The starting design is an 81-residue minibinder that rests two helices and its C-terminal tail against a cupin domain-containing protein from the Terrabacteria group. All structures and outcomes here are computed predictions, not measurements.

Target: MSLIRADPLLGRTVGRADGAFLVAEWTDPGTSTGFIAVPHRHLRDDEIWYVLEGVLRIRRGEEEVEAAAGTAVLGPAGVPHTFWNPASRPARYLVIMSPGTLRLIEEYHAAPDRSDERLRELFRRYDCEYLPDLWAT

Starting binder: MSTKLSEELKKLMREYIKTLKKVEDGGILVSLKMLGYFQRVFLTIFDIYDEIEKEYGGVEEEVEELYREAQKELAKYYPGN

Here is the predicted structure of the unmutated complex.
């Protein structure tokens, strides 16, 4: 019998590109400003947050959920959502997502043209809607 | 010794902030792997900051200023999803 030790998750993802889902870990440092993710929805893919440390607020449709450490929140397909860290302390969390959602995140992060027109086109390619003005001010 | 730990934390935060600003100013697109690395360093910064605050009942003004700047600089790197 051999023991295989898994690598730390932060800085990478776990899952198969051709599989059903991937897991990533991220940390928001606790600024007082804005959404971590622009408001959007996935037409066909669910997304789950699992909070490891700190607190997240998640808005999904007309609901606002506060998630403390040890809790999971579903972002259902078809329902607009966003999330943020309401505190000045770090929030560590997992996101369980489709491989397509991760590719969208990577392209969004790398996009040199951040105009609404370009980002809306990007999101549509992944069967998502870019909703930057939803819940604005 | 809180003075020595505070001085080491300030040194770490100054280098961290400098690095984040240089990458941003250079127009370098940051991979998710690199973002994860930046977040891991920030968690170390937070652990030290939190320890000082808990043990000594507060932090120096410069420590607080640098900590808030580190938070702000890292927040600029979020992918937005």
């Amino acid at each position: 019998m051999s023991l295989i030790r898994a690598d730390p998750l932060l800085g990478r993802t776990v899952g198969r590109a051709d599989g059903a889902f991937l897991v990533a870990e991220w940390t928001d440092p606790g600024t007082s400003t804005g959404f971590i993710a622009v408001p959007h929805r996935h037409l066909r893919d669910d997304e789950i947050w699992y909070v490891l440390e700190g607190v997240l607020r998640i808005r999904r449709g007309e609901e606002e959920v506060e998630a403390a450490a040890g809790t999971a929140v579903l972002g259902p397909a078809g329902v607009p959502h966003t999330f943020w860290n309401p505190a000045s302390r770090p929030a560590r969390y997992l996101v369980i997502m489709s491989p397509g959602t991760l590719r969208l995140i990577e392209e969004y992060h790398a996009a040199p043209d951040r105009s609404d027109e370009r980002l809306r086109e990007l999101f549509r390619r992944y069967d998502c809607e870019y909703l930057p003005d939803l819940w604005a001010t | 010794m809180s003075t020595k730990l505070s001085e080491e934390l300030k040194k770490l935060m100054r280098e961290y902030i400098k690095t984040l600003k240089k990458v941003e100013d250079g127009g370098i697109l940051v991979s998710l792997k690199m973002l994860g690395y930046f977040q891991r360093v920030f968690l170390t910064i937070f652990d030290i900051y939190d320890e000082i605050e808990k043990e000594y009942g507060g932090v120096e003004e410069e420590v607080e200023e640098l900590y808030r700047e580190a938070q702000k600089e890292l927040a600029k790197y979020y992918p937005g999803n």

The binder's second helix lies across target W26, T27, P29 and P90, while its third meets the target loop at P29 to T31. The tail reaches toward target H40, I105 and H109. Each candidate mutates the current lead, initially this design, and its mutations are kept only if it improves on that lead.

We begin with Q39→A. This second-helix glutamine lies against target W26 and T27 and hydrogen-bonds to the T27 backbone. Predicted affinity is far lower, and no reliable pose emerges. Alanine probably gives up both the bond and the packing.

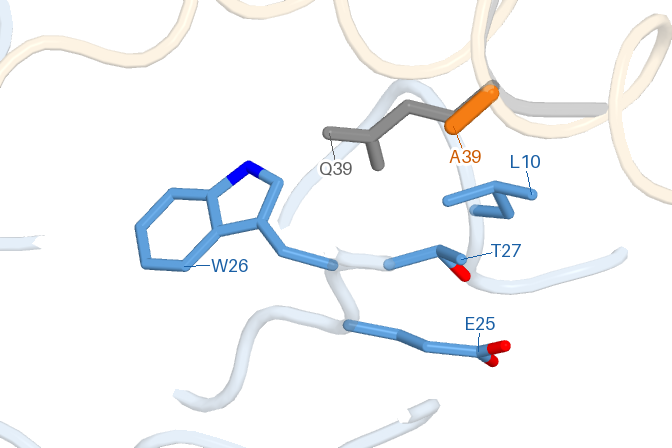
Q39→A overlaid on the earlier pose near target L10, W26 and T27, with the old side chain gray, the new one orange and target residues blue. These views use one predicted model apiece and draw its polar contacts as dashes; the description keeps to bonds found in a majority of the models.

Next door, R40→V replaces an arginine that touches target L10 and bonds to its backbone. The binder is predicted to hold the target less firmly. Its placement becomes uncertain, plausibly because valine is short and cannot donate that hydrogen bond.

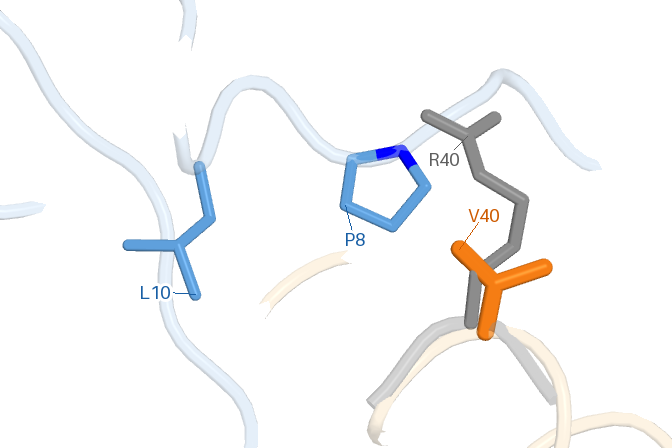
R40→V beside target P8 and L10.

F46→Y and A75→G come together. On the second helix, F46 contacts target R89 and P90; on the third, A75 contacts target T31. The pair leaves the modelled binder no more or less sticky. Tyrosine preserves the ring's contacts, glycine only grazes target P29, and binder V30 loses its backbone bond to target H109.

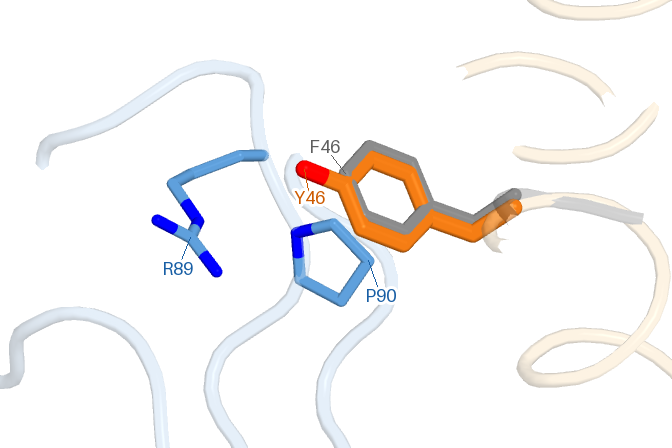
F46→Y beside target R89 and P90.

Y77→L changes a tail residue that only brushes target H109. Predicted affinity is similar. Leucine makes the same glancing contact, so the ring seems dispensable.

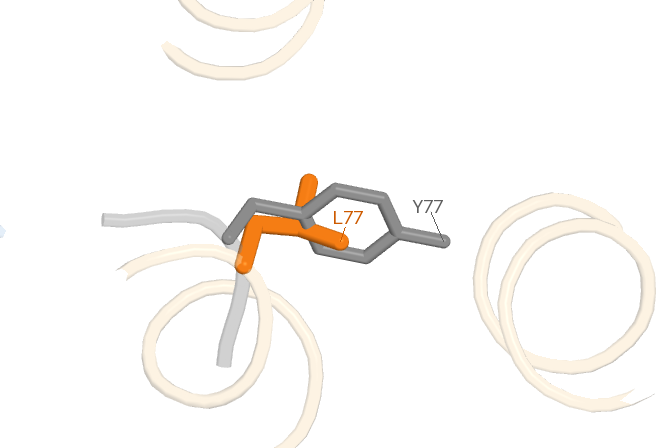
Y77→L, with no target residue near enough to draw.

Y77→K puts a charge at that same peripheral position. The binder is expected to hold far less firmly, with no dependable pose. The sparse target contact does not explain this, though the position may need hydrophobic character to support the binder's own shape.

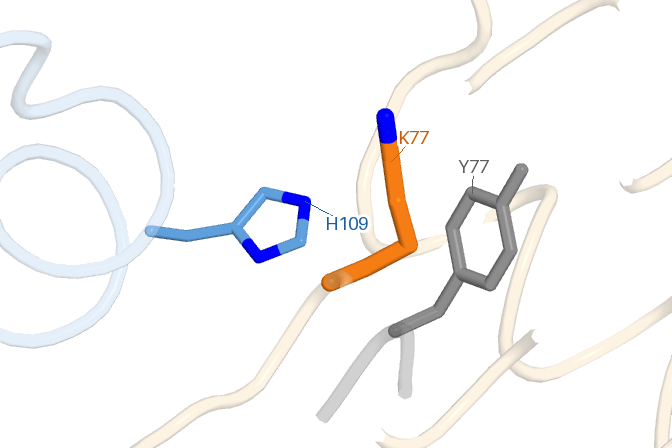
Y77→K overlaid on the earlier pose near target H109.

L43→V shortens a second-helix residue resting on target T27 and R92. Computed stickiness is about unchanged. Valine reaches both partners, which probably explains the tolerance. Elsewhere, binder L29 gains target P112 and binder V30 loses its bond.

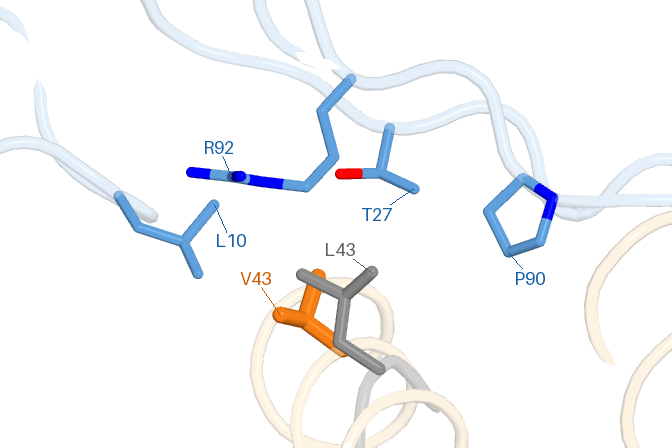
L43→V among target L10, T27, P90 and R92.

P79→N replaces a tail proline lying against target H109. Predicted affinity is similar. Asparagine only skims target F35, I36 and Y108, and binder V30 again loses its bond, suggesting that neither original contact is essential.

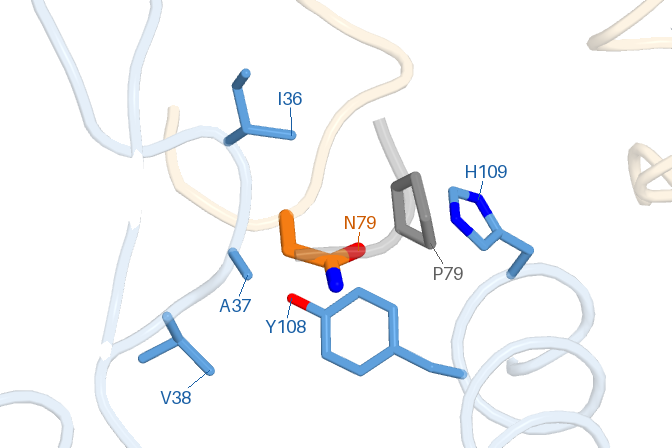
P79→N near target I36, Y108 and H109, with the old binder overlaid on the new pose.

F42→V and P79→I alter that proline along with a second-helix ring that contacts target P29 and P90. The predicted hold is far weaker, and no pose can be trusted. Aromatic rings pack well against prolines, so losing one may be costly, but this pair cannot assign blame.

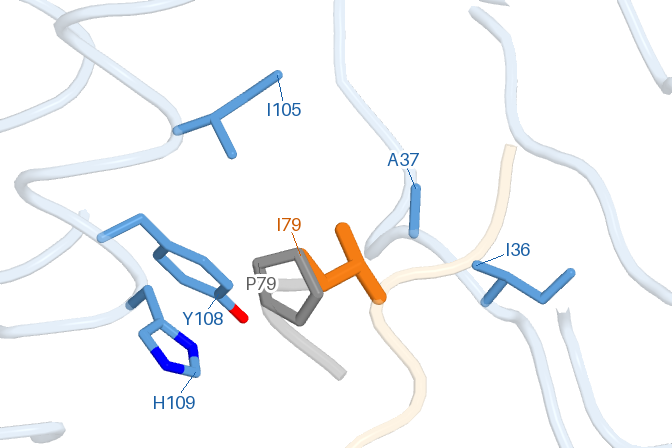
P79→I overlaid on the earlier pose near target I36, I105 and H109.

N81→S shortens the terminal residue, which bonds to target H40 and touches target I105. The modelled binder is about as sticky as before. Serine merely grazes target F35, so the terminal contacts appear to contribute little.

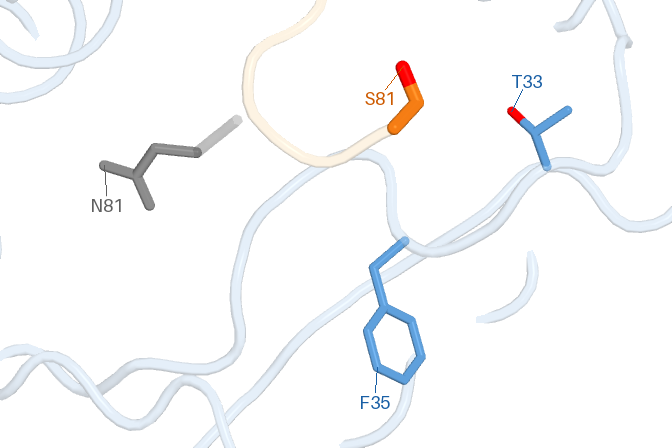
N81→S near target T33 and F35, with the old binder overlaid on the new pose.

Y67→P and A75→L both fall in the third helix, where Y67 lightly touches target P29, S88 and P90, and A75 meets target T31. Predicted affinity is far lower, with no convincing pose. Proline may break the helix, leucine may crowd the target loop, or both.

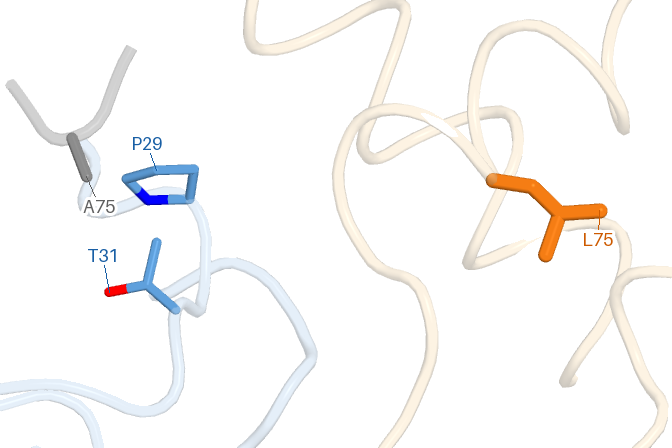
A75→L overlaid on the earlier pose near target P29 and T31.

F42→V returns with P79→Q, again changing the contacts with target P29, P90 and H109. The binder is predicted to hold far less firmly and finds no settled placement. Both candidates carrying this valine fare alike, which casts suspicion on it without isolating it.

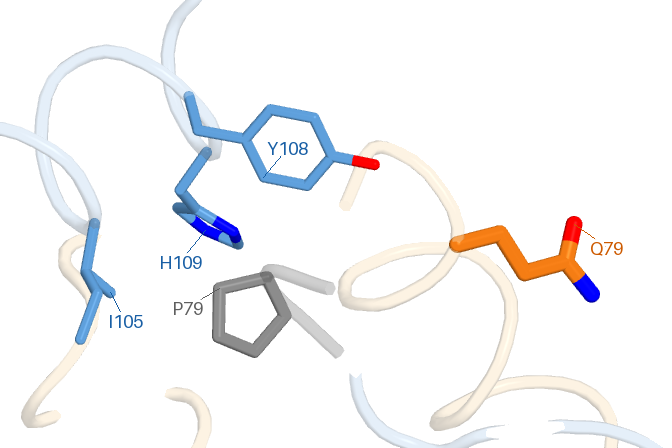
P79→Q overlaid on the earlier pose near target I105, Y108 and H109.

G80→F adds a side chain where the tail scarcely meets target I36, A37 and Y108. It makes the modelled binder stickier, and this candidate becomes the current lead. The ring nestles among target A37, H40, L104, I105, Y108 and F123, apparently filling a largely hydrophobic pocket that glycine leaves empty. Binder P79 shifts from target H109 to W26, and binder V30 loses its bond.

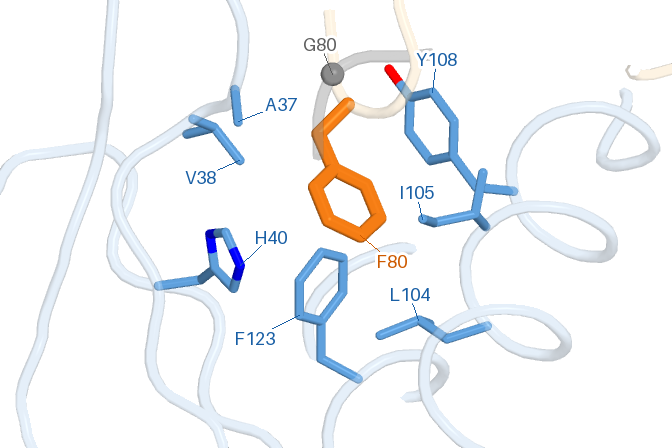
G80→F among target A37, H40, L104, I105, Y108 and F123.

L35→V and F42→L trim the second helix, where L35 brushes target W26 and H109 and F42 spans the two target prolines. Predicted affinity is lower than the current lead's. Leucine keeps target P29 but loses P90, and binder L32 loses target W26 and I105. Reduced packing may outweigh the gains, which include a salt bridge from binder R40 to target E25.

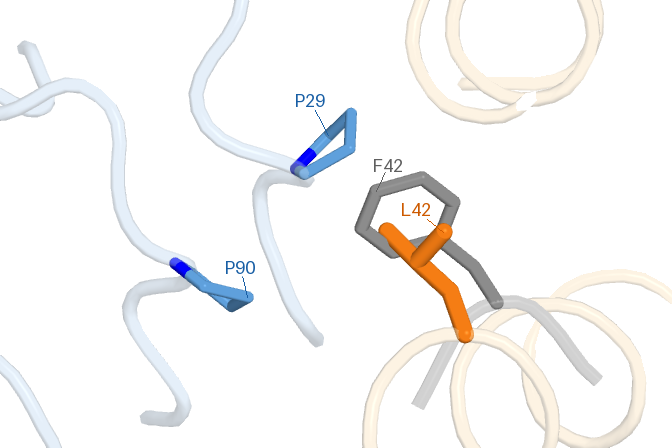
F42→L beside target P29 and P90.

F42→I and Q71→M change the same ring and a third-helix glutamine that bonds to the target backbone at P29, G30 and S88. The expected hold is far weaker, with no reliable pose. Methionine cannot replace those bonds and isoleucine lacks a flat face, so either could be responsible.

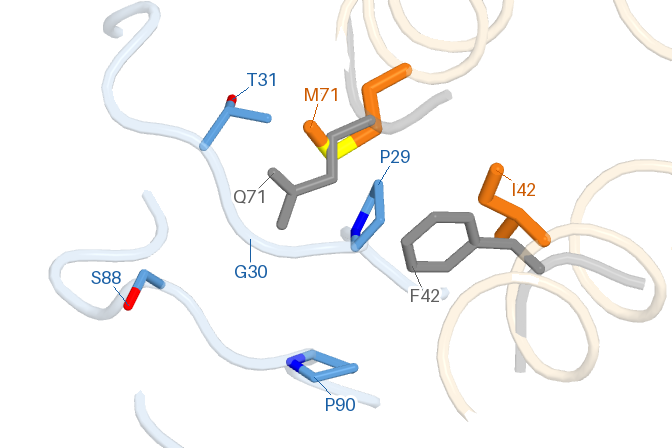
Q71→M and F42→I near target P29, G30, S88 and P90.

P79→I now comes alone, replacing a proline that currently rests on target W26. The binder is predicted to be stickier, and this becomes the current lead. Isoleucine contacts target W26 and I36, and its backbone bonds to target H109. Binder F80 gains a backbone bond to target I36, and binder V30 recovers its bond. Removing proline's constraint may let the tail align with the target loop. Notice that a useful mutation can appear in a losing pair, as this one does with F42→V on an earlier lead.

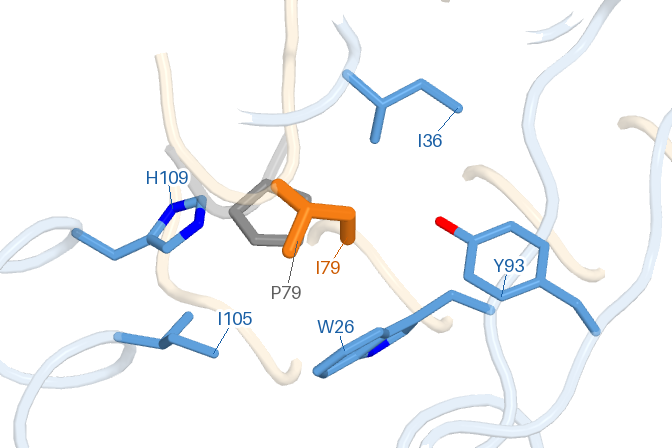
P79→I among target W26, I36, I105 and H109.

R40→A and A75→V change the helical residues touching target L10 and T31, respectively. Predicted affinity is lower. Alanine still touches target L10 and valine adds target P29, but binder V30 and L32 lose their contacts with target H109. The binder may shift in response to either mutation.

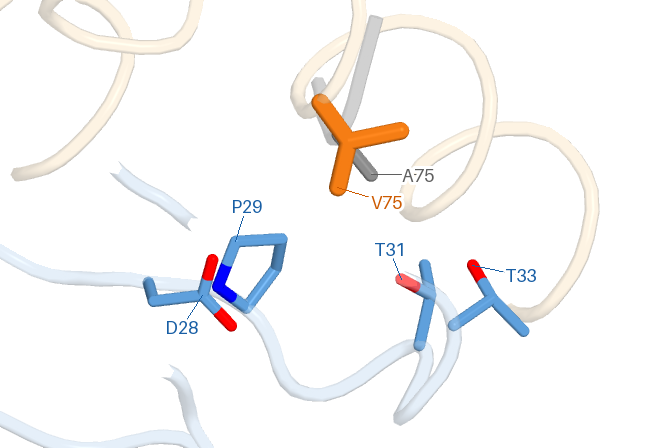
A75→V near target D28, P29, T31 and T33.

F46→Y is paired with Y78→R. Binder F46 lies on target R89 and P90, while Y78 in the tail now rests on target I36. The binder is predicted to hold more firmly, and both mutations enter the current lead. Arginine keeps that contact and adds a salt bridge to target D28 and a hydrogen bond to target T33, while binder I79 gains a backbone bond to target I36. Tyrosine keeps the old partners, so charge pairing is the likelier cause, though neither mutation is tested alone.

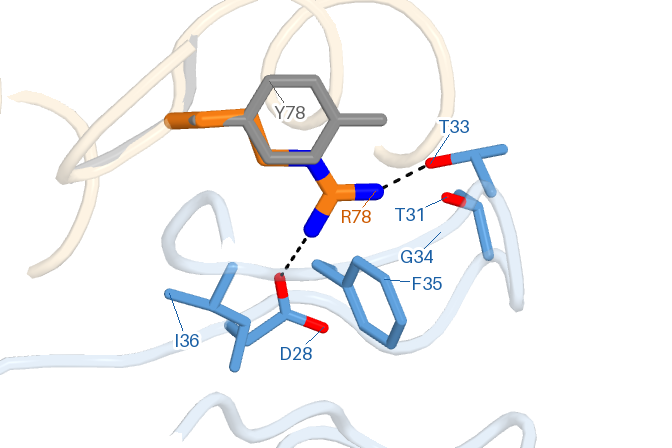
Y78→R near target D28, T33 and I36.

R68→H changes a third-helix residue that just reaches target S88. Computed stickiness stays about the same. Histidine makes no lasting target contact, as suits a position on the rim.

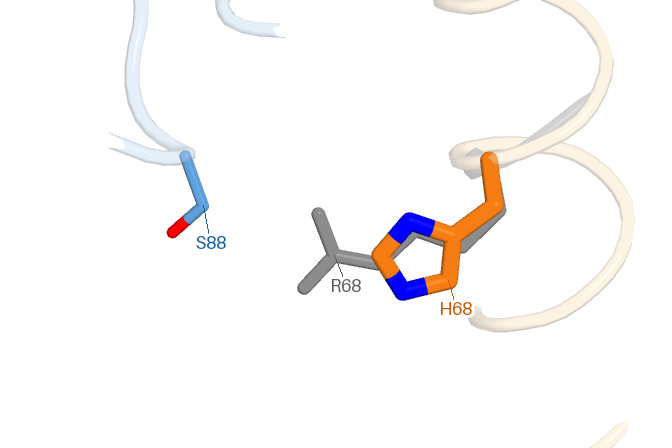
R68→H near target S88.

L32→F and F80→N change two hydrophobic sites. On the second helix, L32 touches target W26, I105 and H109, while F80 fills the pocket and bonds to the target backbone at I36 and V38. Predicted affinity is similar, so neither is kept. The new ring spreads over target G11, R12, T13, A24, W26, L102 and E106, and asparagine leaves the pocket to bond with the backbone of target F35. A gain at one site may offset a loss at the other.

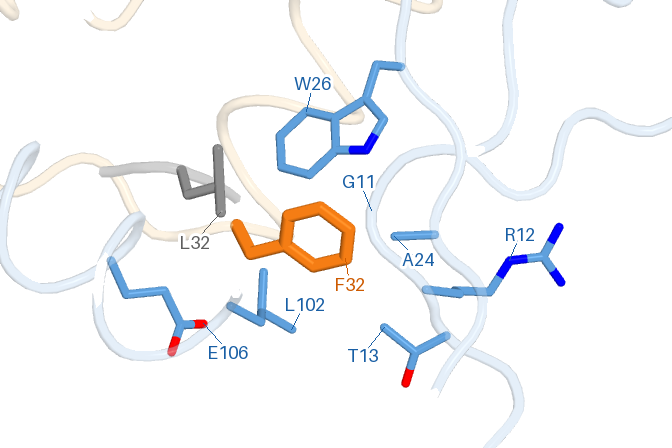
L32→F among target G11, R12, T13, A24, W26, L102 and E106.

The best design overall carries F46→Y, Y78→R, P79→I and G80→F. It is predicted to bind far better than the start, with a confidently modelled interface.

Final binder: MSTKLSEELKKLMREYIKTLKKVEDGGILVSLKMLGYFQRVFLTIYDIYDEIEKEYGGVEEEVEELYREAQKELAKYRIFN

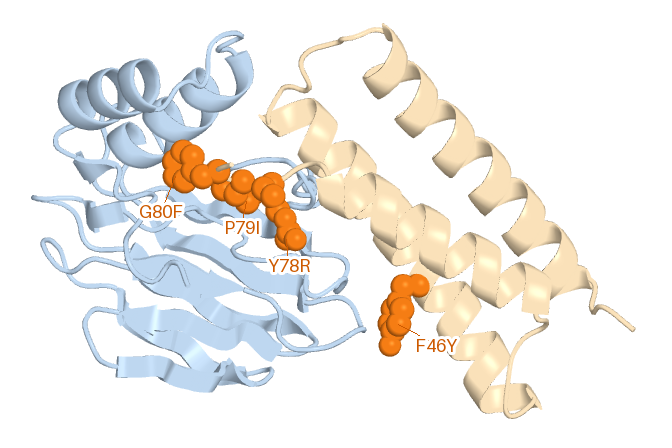
The final complex, with the target pale blue, the binder pale orange and side chains that differ from the start as orange spheres.

For this target, the predictions favor helices that combine packing with hydrogen bonds to exposed backbone. Keep binder Q39 against target T27, R40 against target L10 and probably Q71 against target P29 and S88. An aromatic ring at binder position 42 appears to suit target P29 and P90, although that evidence comes entirely from paired mutations.

In the binder's tail, they favor phenylalanine at 80 for the pocket around target L104, Y108 and F123, isoleucine at 79 against target W26 and I36, and probably arginine at 78 opposite target D28. Binder positions 43, 68 and 81 tolerate the substitutions tried, and either ring seems acceptable at 46. The changes to avoid are shortening the polar anchors, replacing the ring at 42 with an aliphatic group, placing lysine at 77 and, most likely, putting proline within the third helix.